Substitutions in a minibinder against a DUF35 protein

The target is a DUF35 domain-containing protein from Halobacteriales.

Target sequence: MTDGRLTTAGWQDALGDGRLLGQECADCGHVTAAPKAACARCGSRALETVELPEEGTVYSATRIEVAPEGFDAPYRVGIVTLGDGRVMARLEGDADIGEAVSFRGASSTPEGPAPLFG

Starting binder, the first template: EKYFVLFSEDGEFLVETVSKEELEKRGYKVEKPTTYTTSKKGDFAMPFPNAKSEKEARDLVEDIGYFPGVRNARLR

The predicted pose of the binder on its target:
Amino acid sequence: MTDGRLTTAGWQDALGDGRLLGQECADCGHVTAAPKAACARCGSRALETVELPEEGTVYSATRIEVAPEGFDAPYRVGIVTLGDGRVMARLEGDADIGEAVSFRGASSTPEGPAPLFG
Amino acid sequence: EKYFVLFSEDGEFLVETVSKEELEKRGYKVEKPTTYTTSKKGDFAMPFPNAKSEKEARDLVEDIGYFPGVRNARLR
């Protein structure tokens, strides 16, 4: 991980260690989960790696029945609001939009670990 | 649910206000609160129930970033 920039590989490595990392923009304070080269709100590249809250609320959810090659369908995917940020994650259990969920570590996928909430 | 974001294998995403019936015509299954992907491999839809405009829905999608199994992580 170079000089405070969070890479996709670094983000996934942290997930494997049970840590959920994100980035906070030093200029506008906007928070993102999976890494980006620049702030999605203001375009600043002054992004600092932070740990995200591990408790959140389901913003959106779907169930994938016809998955890409190599993925075992069906499975649930959601967007979870974590304080000021949002993360896309695998969902374990039956939590619905508006319900509370907690970080459960990483879910293994053919393309690497994904955040798991439930 | 005013807006669904459609994630597409061919590198585009769409923000559309579509009815449940319209999504079902496109091959999706919609059960509250969950939308299922059925139209082709890698495509799926997610409801964005609190978005008040197409721009708001697009801005929320821009926050997501990388996720394994999503082919159209490139957003416009």

All structures and binding effects described here come from a prediction model, not from laboratory measurement.

Problem 1. Binder A45 and E62 hydrogen-bond through backbone to target T62 and K36, while F67 packs against target V77, M88, A89 and A114. What follows from A to S at position 45, E to A at 62 and F to M at 67?

Solution. Predicted affinity holds steady, and the template stays. Both bonds survive, and M67 meets target W11, A34 and M88, probably trading one hydrophobic fit for another.

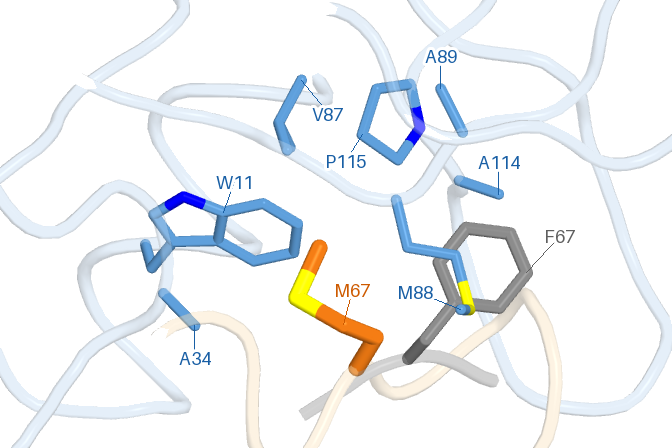
F to M at 67 near target W11, A34 and M88, with the old side chain gray, the new one orange and target residues blue. These views use one predicted model apiece and draw its polar contacts as dashes; the text goes by what most predictions agree on, which may be fewer bonds.

Problem 2. Binder strand residue M46 lies against target S60, A61, T62, G78 and I79, and P47 makes a backbone hydrogen bond to S60. How do M to Y at position 46 and P to L at 47 fare?

Solution. The step is computed to be unfavorable and is dropped. Y46 hydrogen-bonds to target S60 and I79, but binder positions 45 and 47 lose their backbone bonds. The ring may push the strands apart.

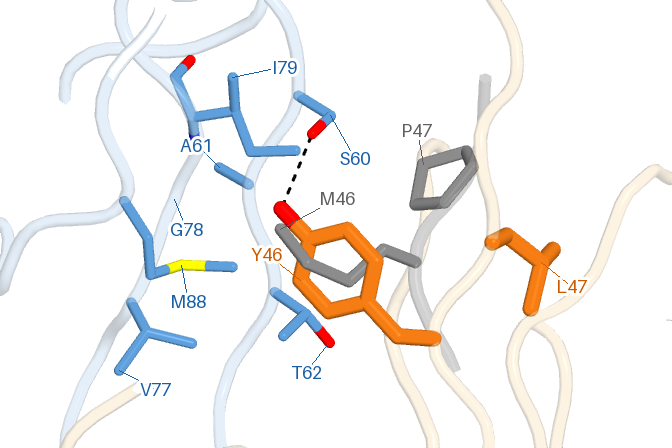
M to Y at 46 and P to L at 47, with target S60, T62 and I79.

Problem 3. Binder loop residue P33 rests on target D96. What does P to R at position 33 do?

Solution. Predicted binding is essentially unchanged, so the template stands. R33 packs against target I97 and bonds to its backbone, apparently an even exchange.

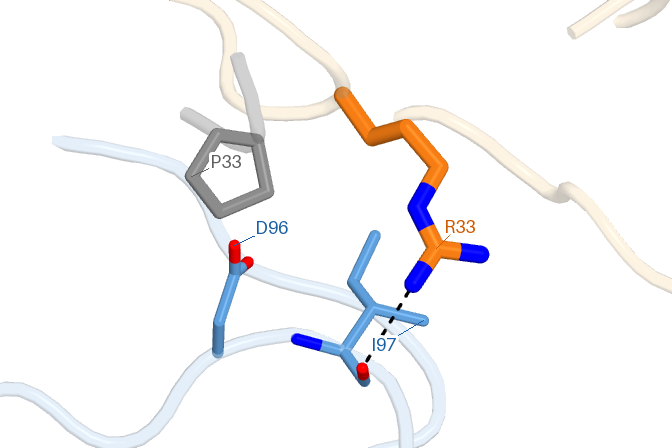
P to R at 33, with target D96 and I97.

Problem 4. Binder loop residue Y66 touches target T8 and hydrogen-bonds to the backbone of E111. What happens with Y to F at position 66?

Solution. The substitution is computed to be neutral and is not kept. F66 moves onto target M88, suggesting that the hydroxyl's bond is dispensable.

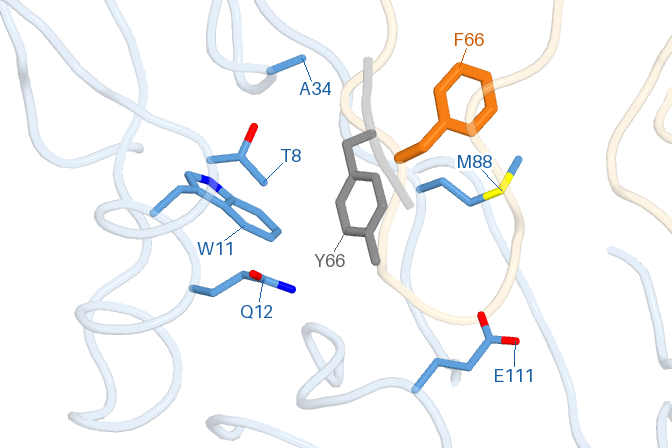
Y to F at 66, with target T8, M88 and E111.

Problem 5. Binder K40 grazes target V66, A45 bonds to T62, and R71 forms a salt bridge with E111. What comes of K to R at position 40, A to F at 45 and R to H at 71?

Solution. No real change in affinity is predicted, and the template remains. R40 and F45 behave as before, while H71 packs against target P68. New hydrogen bonds to target V66 and R90 may offset the lost bridge.

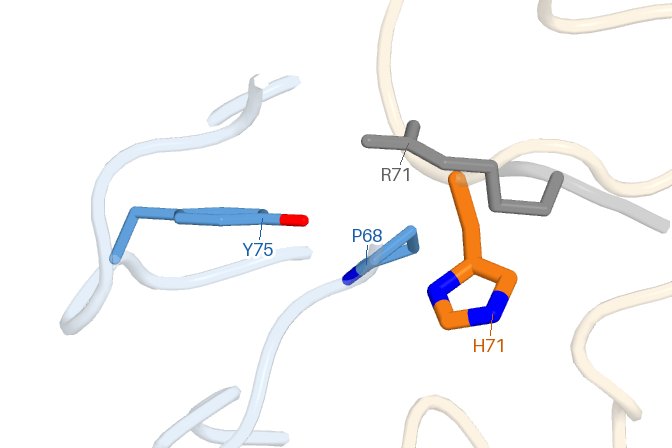
R to H at 71 near target P68 and Y75, with the old binder laid onto the new pose.

Problem 6. Binder Y66 still contacts target T8 and E111. What about Y to S at position 66?

Solution. Predicted affinity stays level, as does the choice of template. S66 merely brushes target A34, so even the ring seems optional here.

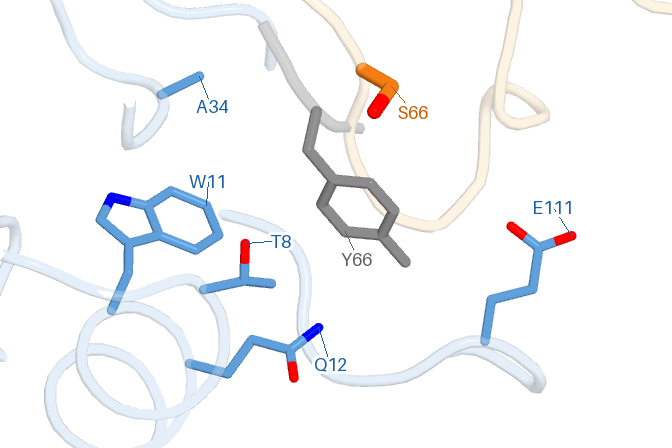
Y to S at 66, with target T8, A34 and E111.

Problem 7. Binder P33 touches target D96, F67 covers the patch around M88, and G69 makes a backbone bond to E111. How do P to A at position 33, F to M at 67 and G to D at 69 fare?

Solution. The variant is expected to bind about equally well and is set aside. A33 makes only faint contacts, M67 keeps just target M88, and D69 has no steady partner. The contacts do not explain this tolerance.

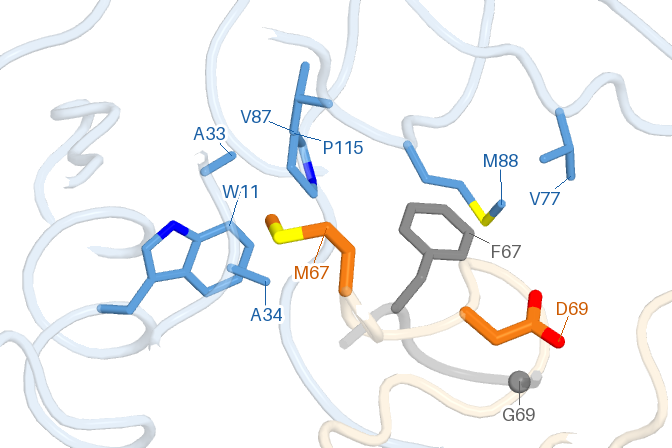
F to M at 67 and G to D at 69, with target V77 and M88.

Problem 8. In one binder loop, G65 skims target A34 and K36, F67 lies around M88, and P68 touches T109, E111 and A114. What follows from G to A at position 65, F to I at 67 and P to I at 68?

Solution. The computed effect is negligible, leaving the template in place. A65 and I67 reach target W11, and A65 pairs backbones with M88. I68 takes over F67's patch, which probably compensates.

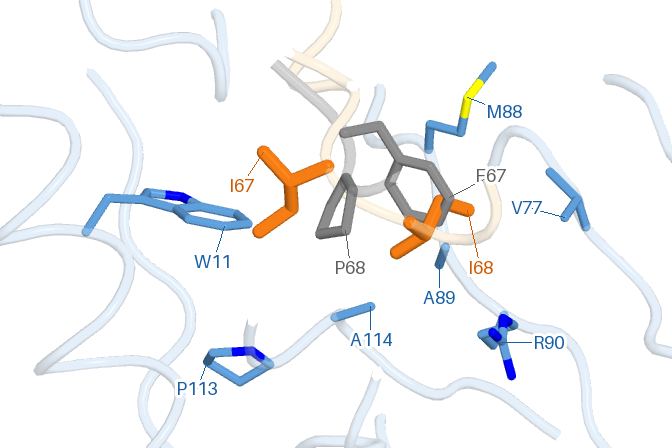
F to I at 67 and P to I at 68, with target W11, M88 and A114.

Problem 9. Binder P47 bonds to target S60, and G65 lightly touches A34 and K36. What results from P to I at position 47 and G to S at 65?

Solution. Predicted affinity rises, and this becomes the template. I47 keeps the bond, S65 packs against target W11 and A33, and binder D63 gains a backbone bond to target T32. Isoleucine suits a strand and serine may settle the loop, but their effects cannot be separated.

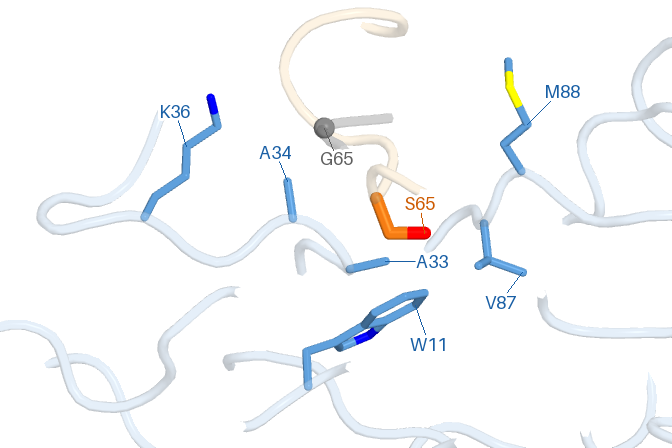
G to S at 65, with target W11, A33 and A34.

Problem 10. Binder strand residues S8 and T38 lack steady target contacts, while I64 packs against target I79, R86 and M88. What do S to F at position 8, T to Y at 38 and I to M at 64 do?

Solution. The design is predicted to bind more tightly, and all three carry forward. F8 stays off the target, M64 keeps target I79 and R86, and Y38 lies on E65 and V66. Binder T37 and S39 now pair backbones with target V66, replacing G42, so longer strand pairing may explain the gain.

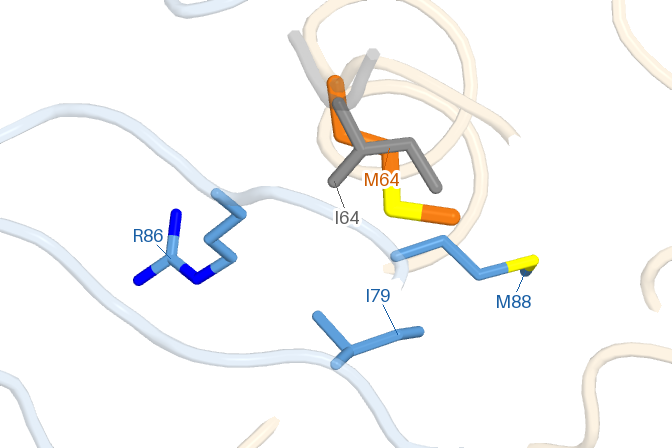
I to M at 64, with target I79, R86 and M88.

Problem 11. Binder M64 sits against target I79 and R86. What happens with M to F at position 64?

Solution. Predicted binding hardly moves, and M64 stays. F64 touches target I79 and M88, but binder S65 loses its backbone bonds to target R86 and M88, perhaps cancelling the added packing.

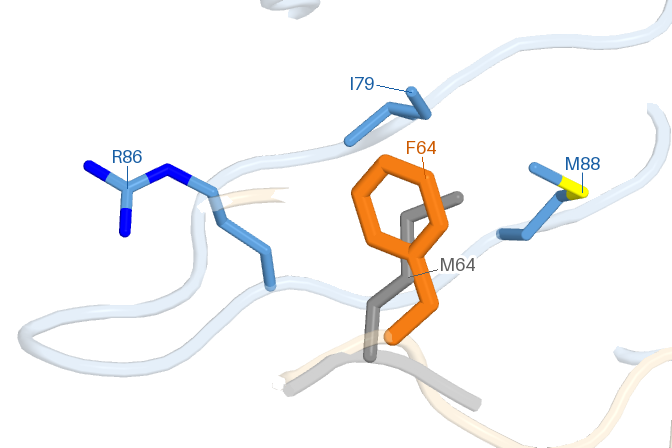
M to F at 64, with target I79, R86 and M88.

Problem 12. Binder helix residue E62 has a backbone hydrogen bond to target K36. What does E to D at position 62 do?

Solution. It is expected neither to help nor to hurt, and is not adopted. The bond persists, as it did with alanine, presumably because it needs no particular side chain.

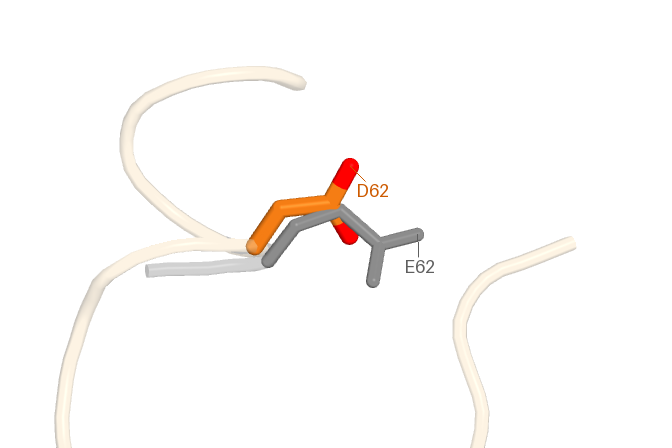
E to D at 62, with no target residue close enough to draw.

Problem 13. Binder S39 pairs backbones with target V66, F44 packs against M88, and D63 hydrogen-bonds to H30 and T32. How do S to N at position 39, F to L at 44 and D to N at 63 fare?

Solution. Predicted affinity falls sharply, so the template is retained. The model cannot place the binder reliably, leaving no contacts to interpret. Losing the charge at 63 is one possible cause.

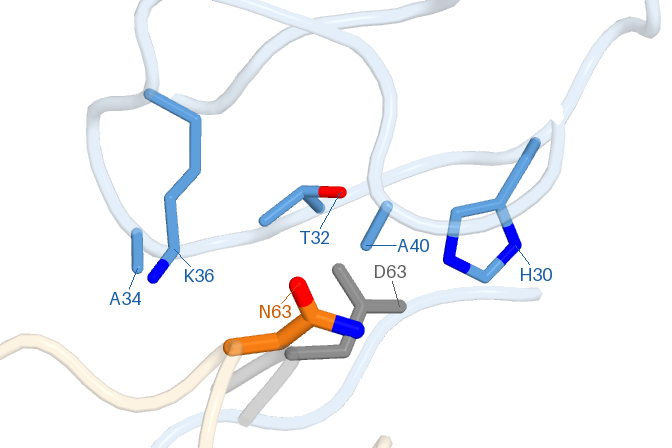
D to N at 63, with target H30, T32 and K36.

Problem 14. In the current template, binder P33 rests on target I97. What does P to R at position 33 do here?

Solution. This is expected to be a stronger binder and becomes the template. R33 itself scarcely reaches target I97, but binder T34 and T35 gain packing and backbone pairing with target A61, while A45 loses its bond to target T62. Removing proline may let the adjoining strand settle. Step 3 was neutral, so context appears to matter.

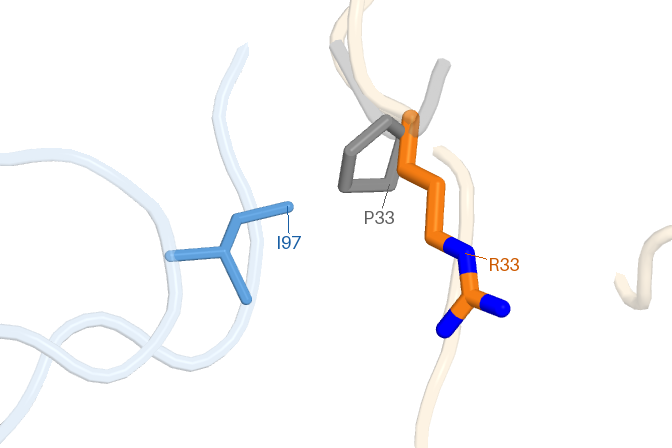
P to R at 33, with target I97.

Problem 15. Binder K32 grazes target I97, D63 bonds to H30 and T32, and M64 packs against I79 and R86. What comes of K to R at position 32, D to I at 63 and M to K at 64?

Solution. The step is expected to hurt and is discarded. R32 gains a salt bridge with target D96, but I63 loses the hydrogen bonds and K64 has no steady contact. Those losses probably outweigh the bridge.

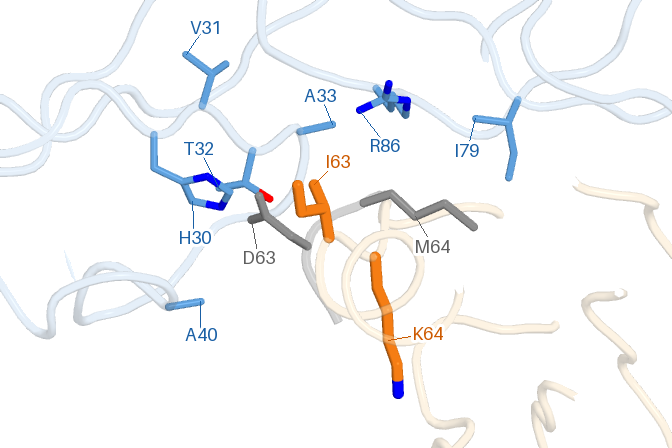
D to I at 63 and M to K at 64, with target H30, T32, I79 and R86.

Problem 16. Binder Y36 lies on target R63 and E65, Y38 on E65 and V66, and R71 on T8. What follows from Y to F at positions 36 and 38 and R to V at 71?

Solution. This variant is predicted to bind more weakly, so the template stands. F36 keeps its contacts, F38 loses target V66, and V71 only skims T8 and Q12. Tyrosine may suit this charged surface better, though no substitution is isolated.

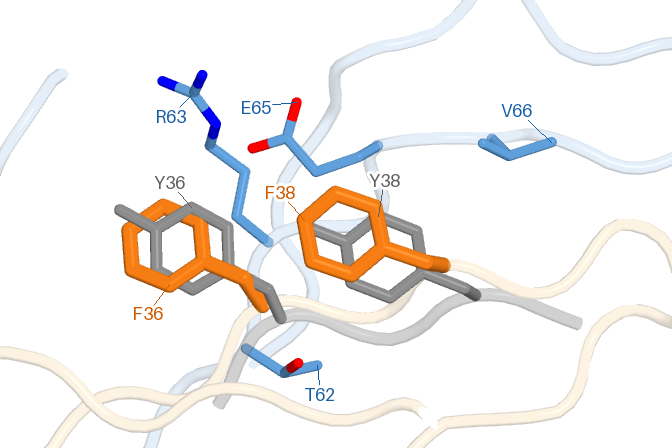
Y to F at 36 and 38, with target R63, E65 and V66.

Problem 17. Binder S39 pairs with target V66, D63 bonds to H30 and T32, and S65 sits against W11, A33 and A34 while pairing backbones with R86 and M88. What do S to A at position 39, D to E at 63 and S to L at 65 do?

Solution. They are computed to be strongly unfavorable and are dropped. All three positions lose their hydrogen bonds, though E63 still touches target A40 and L65 packs against W11, A34 and P35. The longer side chains may displace the binder.

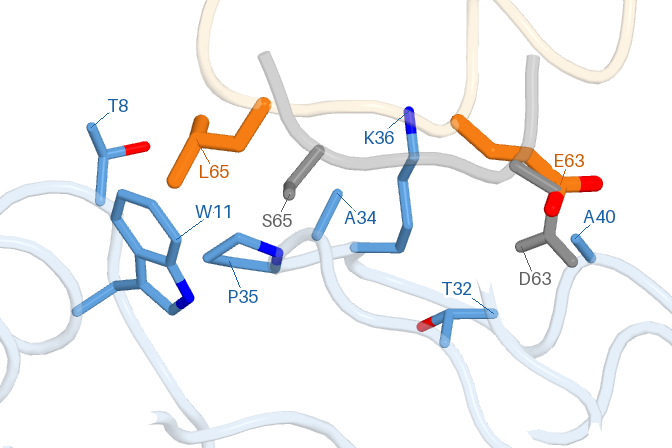
D to E at 63 and S to L at 65, with target W11, T32 and A34.

Problem 18. Binder K41 and A45 make only glancing contact with target P68 and T62, respectively. What results from K to M at position 41 and A to Q at 45?

Solution. A much weaker binder is expected, and the template stays. No trustworthy binding arrangement emerges, and the sparse earlier contacts do not explain why.

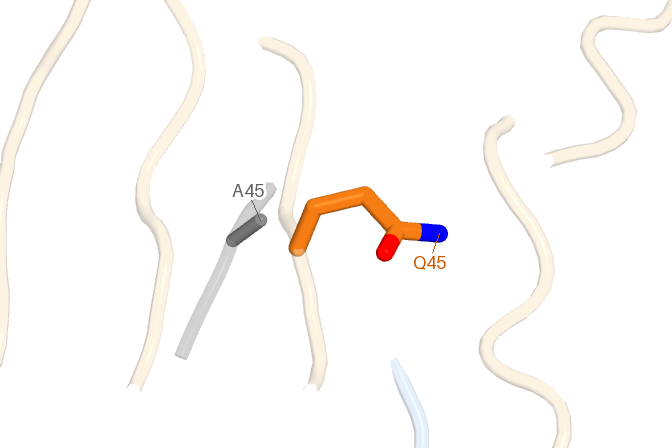
A to Q at 45, with no target residue near enough to draw.

Problem 19. Binder T37 hydrogen-bonds to target T62, touches I64 and pairs backbones with R63, E65 and V66. Binder S39 also pairs with V66, and G69 brushes target E111. How do T to E at position 37, S to W at 39 and G to H at 69 fare?

Solution. Predicted affinity falls steeply, and the step is abandoned. E37 keeps only its pairing with target R63 and E65, while W39 and H69 make marginal contacts. Larger side chains probably pry the strands apart.

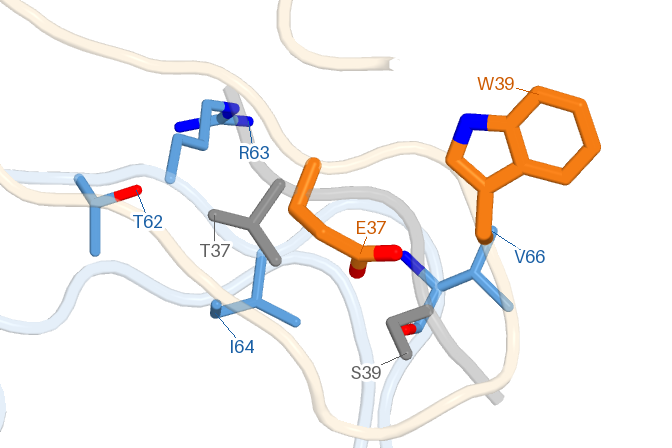
T to E at 37 and S to W at 39, with target T62, I64 and V66.

The best design comes from step 14 and is predicted to bind far more tightly than the start. It carries F8, R33, Y38, I47, M64 and S65.

Final sequence: EKYFVLFFEDGEFLVETVSKEELEKRGYKVEKRTTYTYSKKGDFAMIFPNAKSEKEARDLVEDMSYFPGVRNARLR

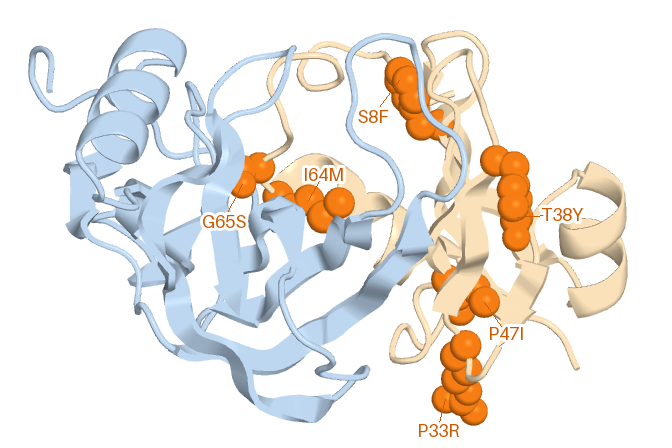
The final complex, with the target pale blue, the binder pale orange and side chains that differ from the start as orange spheres.

The predictions favor a binder whose positions 35 to 39 pair backbones with target A61 to V66, with small polar residues at 37 and 39, tyrosines at 36 and 38, and arginine rather than proline at 33. They also favor hydrophobic binder residues at 44, 46, 48, 64 and 67, covering the surface around target I79 and M88. Binder D63 supplies hydrogen bonds to target H30 and T32, and a small residue at 65 fits beside target W11. Positions 62 and 66 appear tolerant.

The predictions argue against replacing binder D63, putting a charge at 64, or adding bulk at 37, 39, 46 or 65, and against combining M41 with Q45. Each warning comes from substitutions made together, so no single one is established as the cause.